Design review: a minibinder for a DNA-directed RNA polymerase subunit

The target is a DNA-directed RNA polymerase subunit from leotiomyceta, or possibly one domain of it.

Target sequence: MFFLKYLEREISIHPSFFGREMEDRLRERLFADMEGSCNGEYYIICVIDIYNISPGRVKPGRGEANFTINYRAILWKPFKGETLDCAVTNVKPQGVFCDAGPLTVFVSKLHLPADMKHNPDAPNPQFSNAAGDSIEKGSAVRVQLIGLRSDVGQMFAIGKMSANWFG

Starting binder: MRKIEIIFRAKLSYEQQVKVVKDLVREQLKRGNLVSVMSIGKDEFLVEVLAGDVSPEVKERIKKLIEELVKKYR

Backbone model:
């Protein structure tokens, strides 16, 4: 799910960057820090704009100034039960890893289509069936999220493929 | 604010969805409107717009914009 959110970030910069280009430096730092980041709940996909920059605050004993940046960003948040288009990134005997945009998803072999078997004799790691279909690195697959895990600064999902798993 | 709901269908990759959503959000933000976009099925999306003006003319304008953005990035 994509949505707009109003966010806040504190950024410290060294006084050597003060001047006409200070806002550009703060913008560059904010984009570098936030775009593609995860807080364990959602991903920041892109920063739309900055709508306020506080006055700089210098703490005693530090040479840097702190700024509070108020900005707007597009977020992406995964939900359990959602079906996502994924690209396979790695194939193991126990299952496949795939990416749903910024989210890493694992699909165990028990959650692959029932006719898919690990093929150790193929030139590249894959699961395949008698019909000649294969799941290998780069395959487009449809995955239903059956579990979500969040940890400090990251998310991980487990999923399953139905019989109509191809994209 | 009140809510406008638009359902549209398009086969879009994740990268194409990001581009459509980015341009849609930027355009609506100029009008003071808030946007969310959700996948609700295969190649099917729900767009919710929170706006002060929810007239049929505003809804039709947003619908045409979505169609243009989908064509642009498809």
């Amino acid at each position: 799910m994509f949505f707009l959110k109003y966010l806040e970030r504190e950024i410290s910069i060294h006084p050597s960057f003060f001047g006409r280009e200070m806002e550009d430096r703060l913008r560059e730092r904010l984009f570098a820090d936030m775009e593609g980041s995860c807080n364990g709940e959602y991903y920041i996909i892109c920063v739309i704009d900055i709508y306020n920059i506080s006055p700089g605050r210098v703490k005693p004993g530090r040479g840097e100034a702190n700024f509070t940046i108020n900005y707007r960003a597009i977020l992406w948040k995964p939900f359990k039960g959602e079906t996502l288009d994924c690209a396979v990134t790695n194939v193991k005997p126990q299952g496949v890893f795939c990416d749903a945009g910024p989210l890493t998803v694992f699909v165990s072999k028990l959650h692959l289509p029932a006719d898919m078997k690990h093929n150790p004799d193929a030139p590249n790691p894959q699961f395949s069936n008698a019909a000649g279909d294969s799941i290998e690195k780069g395959s487009a697959v449809r995955v239903q999220l059956i579990g979500l895990r969040s940890d400090v600064g990251q998310m991980f999902a487990i999923g399953k493929m139905s019989a109509n798993w191809f994209g | 604010m009140r809510k406008i709901e638009i359902i549209f269908r398009a086969k879009l990759s994740y990268e194409q969805q990001v581009k459509v959503v980015k341009d849609l959000v930027r355009e609506q933000l100029k009008r003071g409107n808030l946007v969310s976009v959700m996948s609700i099925g295969k190649d099917e999306f729900l767009v919710e717009v929170l706006a002060g003006d929810v007239s049929p003319e505003v809804k039709e304008r947003i619908k045409k914009l979505i169609e243009e953005l989908v064509k642009k990035y498809r």

All structures and effects on binding are computed, not measured.

Mutant 1 has isoleucine in place of Val35 and tryptophan in place of Met38. Put simply, it is predicted to stick less tightly than the starting design. On the binder's second strand, Ile35 keeps the backbone hydrogen bond to target Leu4, and Trp38 adds target Phe79 to the existing contact with Met1. Binder Lys11, however, loses its hydrogen bond to the backbone of target Gly167, which may contribute. Neither edit is kept.

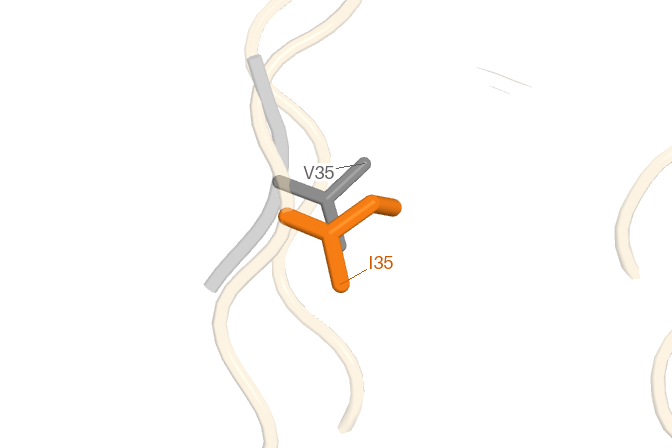
Isoleucine in place of Val35, with no target residue near enough to draw; close-ups show old side chains in gray, new ones in orange and target residues in blue. Here and below, any dashes link polar atoms that lie close in one sampled model; the description keeps to bonds found in a majority of the models.

Mutant 2 has leucine in place of Tyr14, asparagine in place of Gln17, glycine in place of Arg26 and valine in place of Leu29. The predicted change in binding is a large decrease, with no reliable placement on the target. The original residues, all on the first helix, touch target Phe2, Gly101, Pro102, Ile48 and Arg72. Every replacement is smaller, so lost packing is a plausible cause. All are dropped.

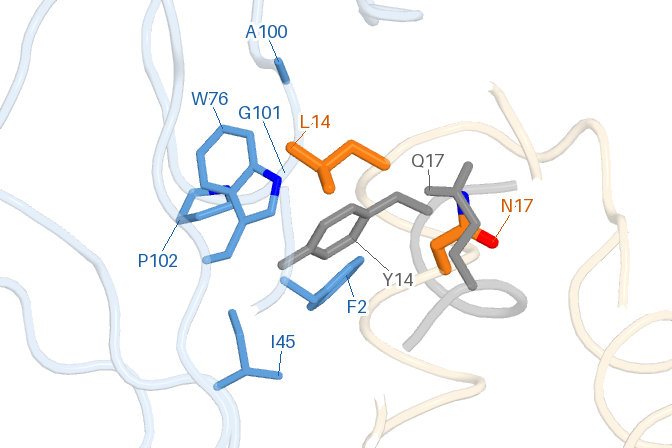
Leucine in place of Tyr14 and asparagine in place of Gln17, with target Phe2, Ile45, Trp76 and Pro102.

Mutant 3 has isoleucine in place of Val21, valine in place of Arg26, glutamine in place of Leu29 and leucine in place of Lys42. It is a far weaker predicted binder than the starting design. The edits disturb helix contacts with target Phe2, Ile74, Ile48 and Arg72, and a loop contact with target Arg142. Without a trustworthy modelled complex, none can be singled out, and none is kept.

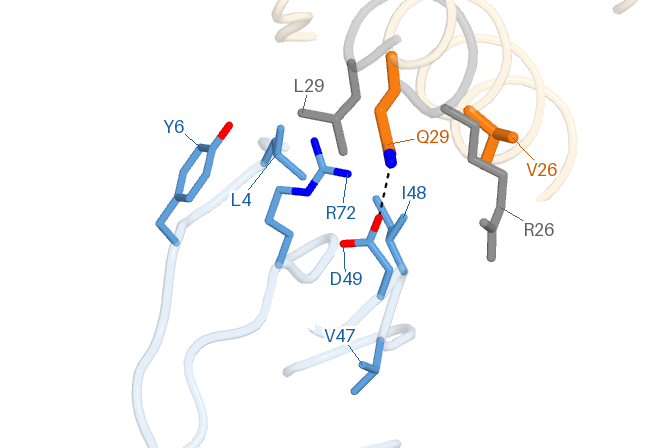
Glutamine in place of Leu29 and valine in place of Arg26, with target Leu4, Ile48 and Arg72.

Mutant 4 has isoleucine in place of Lys11, lysine in place of Leu29, serine in place of Val35 and leucine in place of Ser36. As a variant of the starting design, it is expected to bind far more weakly, and its position on the target is unresolved. Isoleucine's side chain cannot replace lysine's hydrogen bond to target Gly167, and Lys29 would put a positive charge beside target Arg72. Either could matter, as could the strand edits. The set is dropped.

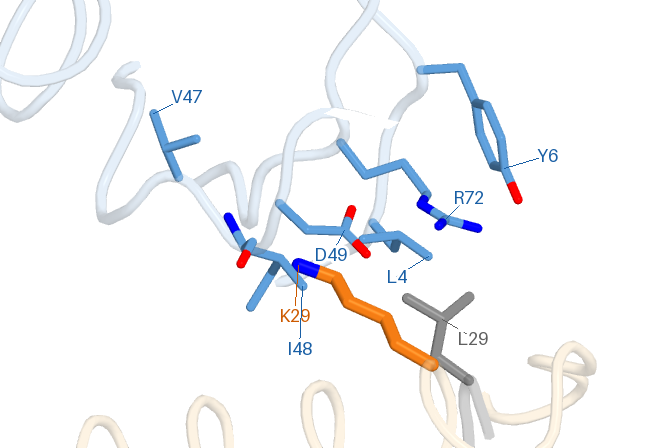
Lysine in place of Leu29, laid onto the earlier design's pose, with target Leu4, Ile48 and Arg72.

Mutant 5 has lysine in place of Arg26. The binder's predicted hold on the target is about the same. Both long, positive side chains lie against target Ile48, and the hydrogen bond to target Gly167 passes from binder Lys11 to Lys42. Arg26 stays.

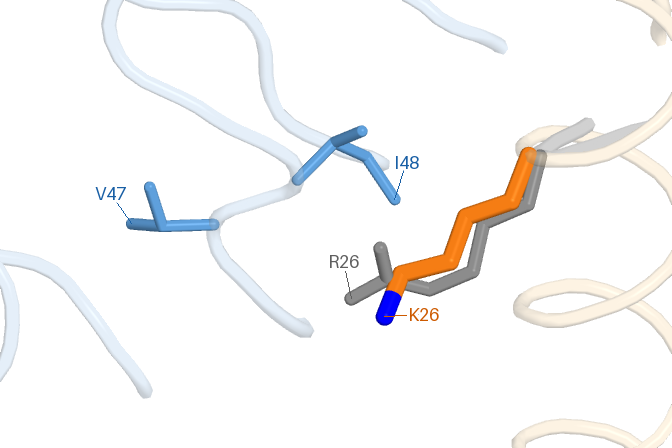
Lysine in place of Arg26, with target Val47 and Ile48.

Mutant 6 has phenylalanine in place of Leu29. Put simply, the binder is predicted to stick far less tightly, with no convincing bound arrangement. Leucine rests against target Arg72, and a larger, rigid ring may be harder to accommodate there. Leu29 stays.

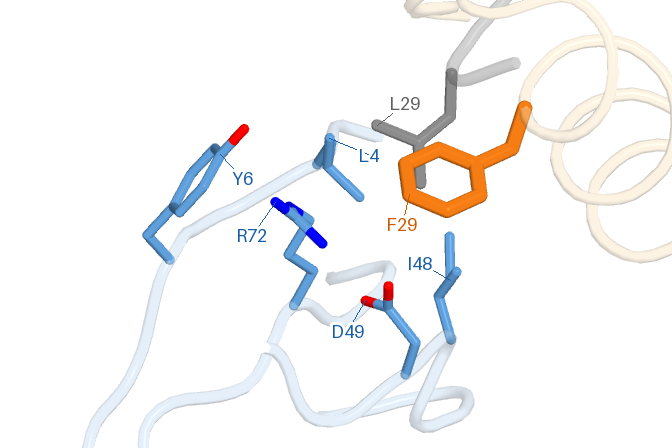
Phenylalanine in place of Leu29, with target Leu4, Ile48 and Arg72.

Mutant 7 has tryptophan in place of Tyr14. The predicted change in binding is an increase. Tryptophan keeps tyrosine's contacts with target Phe2, Gly101 and Pro102 and also reaches Ile45 and Trp76. Its larger ring probably covers this hydrophobic patch more fully, outweighing the lost backbone hydrogen bond between binder Val35 and target Leu4. This becomes the best design so far.

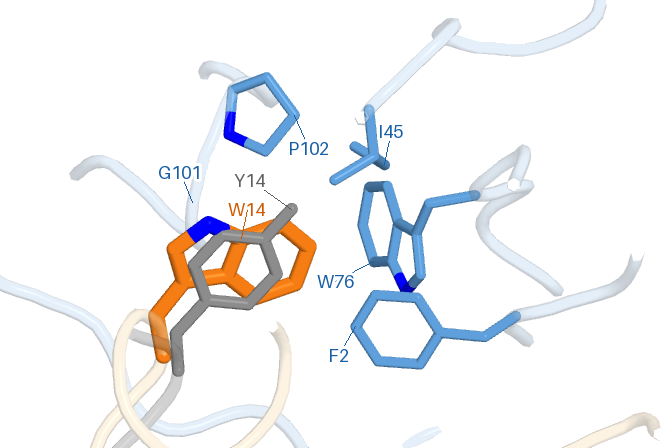
Tryptophan in place of Tyr14, with target Phe2, Ile45, Trp76, Gly101 and Pro102.

Mutant 8 has phenylalanine in place of Val21 and glutamate in place of Asp43. It is a far weaker predicted binder than the best design so far. Phe21 adds target Phe3 to valine's contacts with Phe2 and Ile74, and the loop edit removes a close approach to the like-charged target Asp85. Yet binder Arg26 comes off target Ile48, and binder Val37 off target Phe2, suggesting that the ring displaces its surroundings. Both edits are dropped.

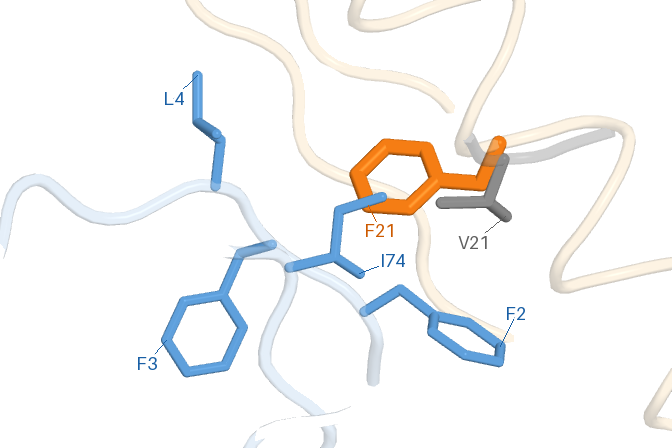
Phenylalanine in place of Val21, with target Phe2, Phe3, Leu4 and Ile74.

Mutant 9 has isoleucine in place of Leu34 and alanine in place of Gly41. As a variant of the best design so far, it is expected to bind about equally well. Both strand positions seem peripheral: Ile34 gives up a marginal contact with target Leu4, while Ala41, like glycine, only grazes target Arg142. Neither is kept.

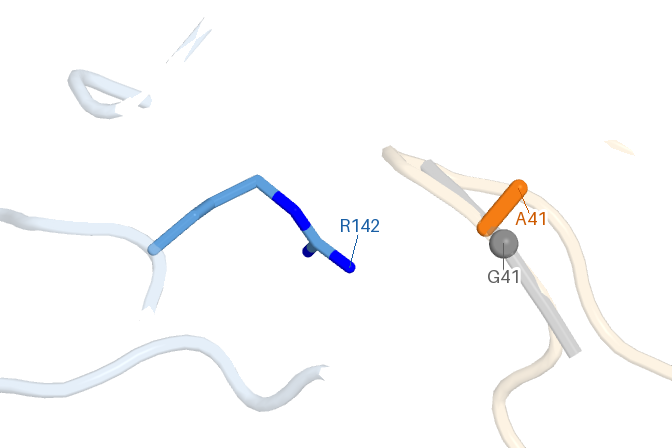
Alanine in place of Gly41, with target Arg142.

Mutant 10 has leucine in place of Trp14 and arginine in place of Met38. The binder's predicted hold is far weaker. Arg38 still meets target Met1, but Leu14 retains only target Phe2 and Gly101, losing Ile45, Trp76 and Pro102. Uncovering that patch is the likelier cause, though the edits are not separated. Both are dropped.

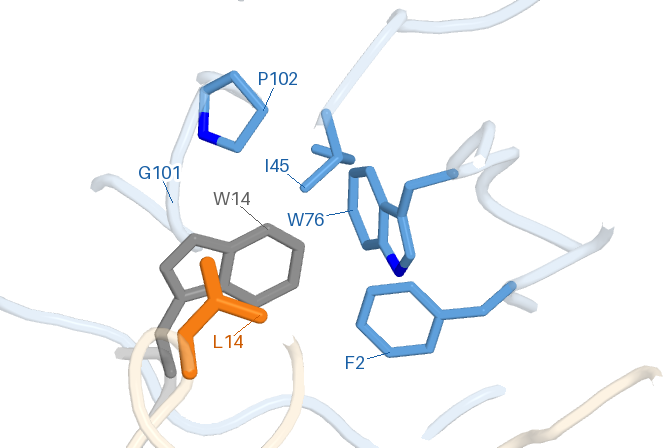
Leucine in place of Trp14, with target Phe2, Ile45, Trp76, Gly101 and Pro102.

Mutant 11 has leucine in place of Gln17, phenylalanine in place of Leu29, glutamine in place of Ser39 and tyrosine in place of Gly41. Put simply, it is predicted to stick less tightly. Leu17 keeps target Phe2, and Phe29 keeps target Leu4 and Arg72, so the ring can fit in this setting. Gln39 gains a hydrogen bond to target Asp85, and Tyr41 settles against target Arg142. Those gains may be outweighed as binder Trp14, Val21 and Ser36 lose target Ile45, Ile74 and Phe3, respectively. Nothing is carried forward.

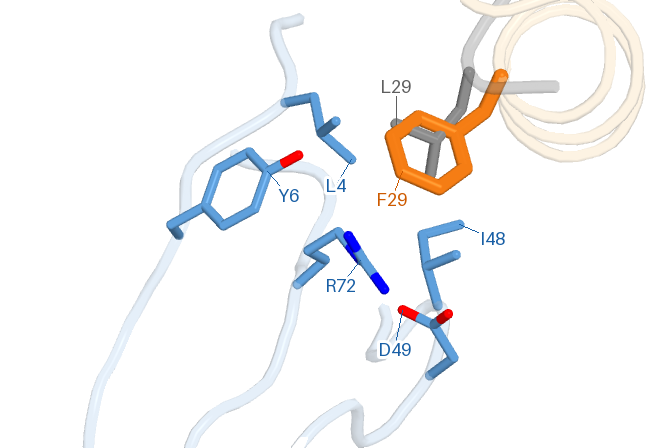
Phenylalanine in place of Leu29, with target Leu4, Tyr6, Ile48 and Arg72.

Mutant 12 has isoleucine in place of Val25 and glutamine in place of Arg74. Predicted binding increases. On the first helix, Ile25 keeps target Leu4 and Ile74 but loses Ile48, while the binder's position 74 makes no lasting contact before or after. Binder Val21 and Ser36 also lose target Ile74 and Phe3, so the contacts do not explain the gain. With both edits, this becomes the best design so far.

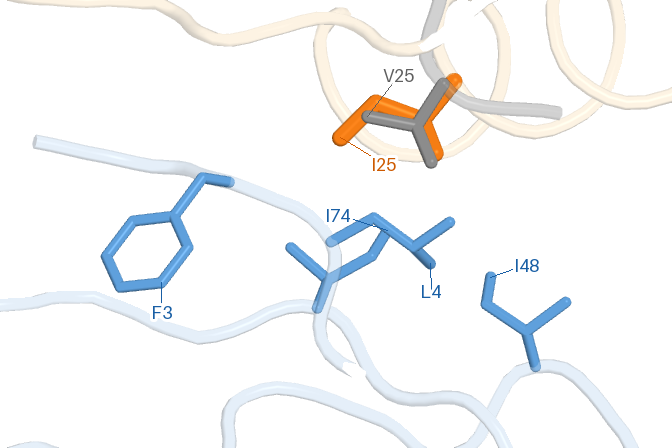
Isoleucine in place of Val25, with target Phe3, Leu4, Ile48 and Ile74.

Mutant 13 has glutamate in place of Ser39, tryptophan in place of Phe45, glutamate in place of Gly52 and arginine in place of Lys71. It is a stronger predicted binder than the best design so far. Where serine only brushes target Thr83, Glu39 forms a salt bridge with target Arg142, despite lying near the like-charged Asp85. The other edits make no persistent target contact. The salt bridge is a plausible reason, but it is not tested alone, and the whole set is carried forward.

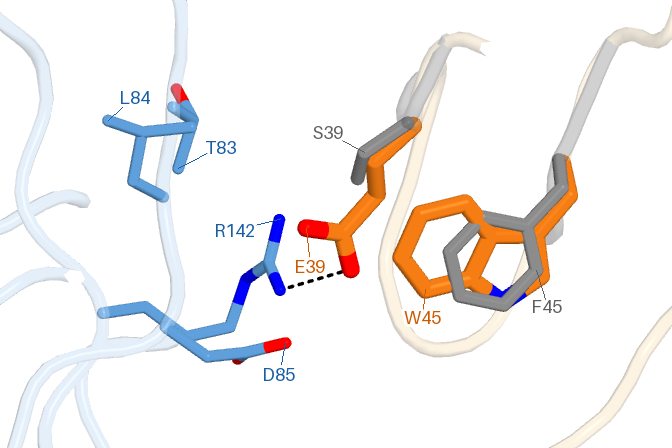
Glutamate in place of Ser39 and tryptophan in place of Phe45, with target Thr83, Asp85 and Arg142.

Mutant 14 has leucine in place of Lys22, aspartate in place of Ser36, lysine in place of Val37 and asparagine in place of Glu39. As a variant of the best design so far, it is expected to bind far more weakly. Leu22 keeps target Cys46 and Ile74, but the second strand appears to shift. Asp36 leaves target Met1, Lys37 trades target Phe2 for Phe3, and the backbone hydrogen bond to Phe2 passes to binder Met38. Asn39 meets target Met1 and gives up the salt bridge. New packing by binder Ile25 and Trp45 apparently cannot compensate, especially as binder Arg26 and Leu29 lose target Ile48 and Leu4. All are dropped.

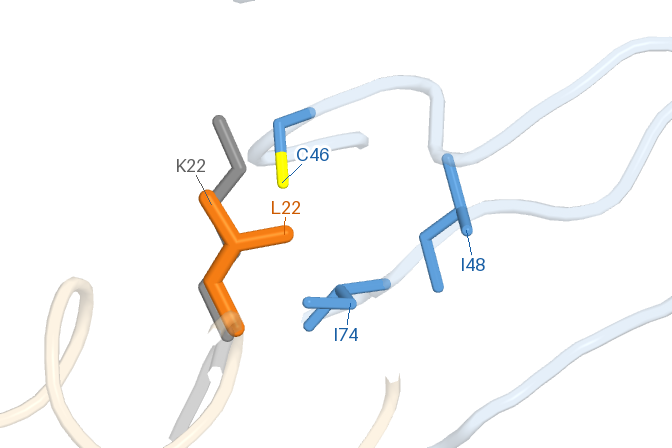
Leucine in place of Lys22, with target Cys46, Ile48 and Ile74.

Mutant 15 has serine in place of Lys11 and tyrosine in place of Trp14. The binder's predicted hold is far weaker. Serine loses the hydrogen bond to target Gly167, and tyrosine no longer reaches target Ile45 or Trp76. The latter loss mirrors mutant 7, although both may contribute. Neither edit is kept.

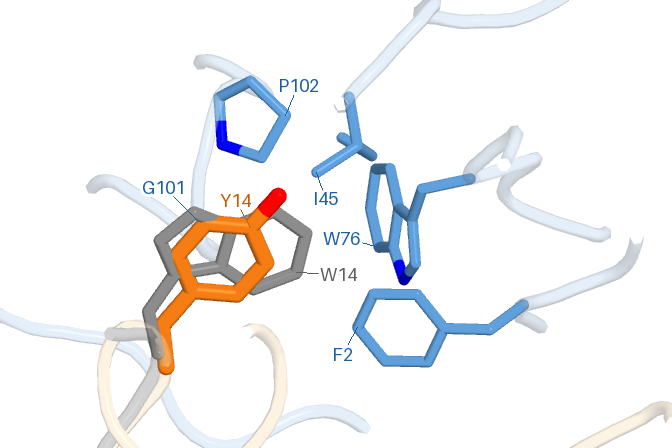
Tyrosine in place of Trp14, with target Phe2, Ile45, Trp76, Gly101 and Pro102.

The best design overall is mutant 13, carrying Trp14, Ile25, Glu39, Trp45, Glu52, Arg71 and Gln74. It is predicted to bind far better than the starting design, with a confidently modelled interface.

Final binder: MRKIEIIFRAKLSWEQQVKVVKDLIREQLKRGNLVSVMEIGKDEWLVEVLAEDVSPEVKERIKKLIEELVRKYQ

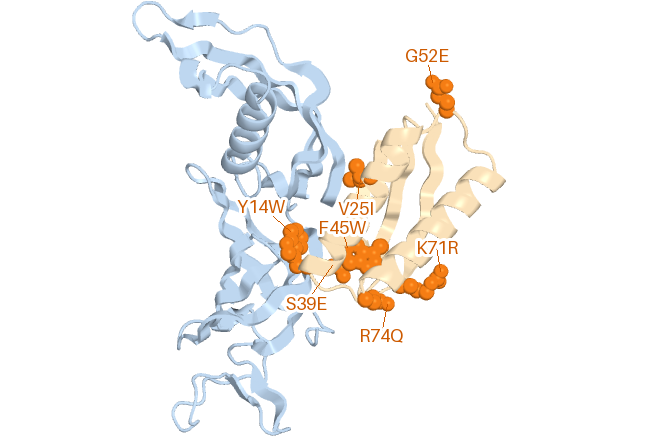
The final complex, with the target in pale blue, the binder in pale orange and side chains that differ from the start as orange spheres.

The predictions favor a binder that covers the target's hydrophobic face with a helix and pairs a strand with the backbone at target Phe2. The clearest preference is tryptophan at binder position 14, spanning target Phe2, Ile45, Trp76, Gly101 and Pro102. Aliphatic side chains at binder positions 18, 21, 25, 29 and 37 suit the surface around target Phe2, Leu4, Ile45 and Ile74. Arginine or lysine serves at binder position 26, against target Ile48. At the rim, the favored design has Glu39 opposite target Arg142, and Lys11 and Lys42 hydrogen-bonding to the target backbone at Gly167 and Phe166.

On the binder, the predictions argue against smaller residues at 14 and phenylalanine at 29. Less certainly, since these come only in combinations, they also disfavor a ring at 21 and charges at 36 and 37. New contacts appear to be a poor trade when they loosen the existing hydrophobic packing.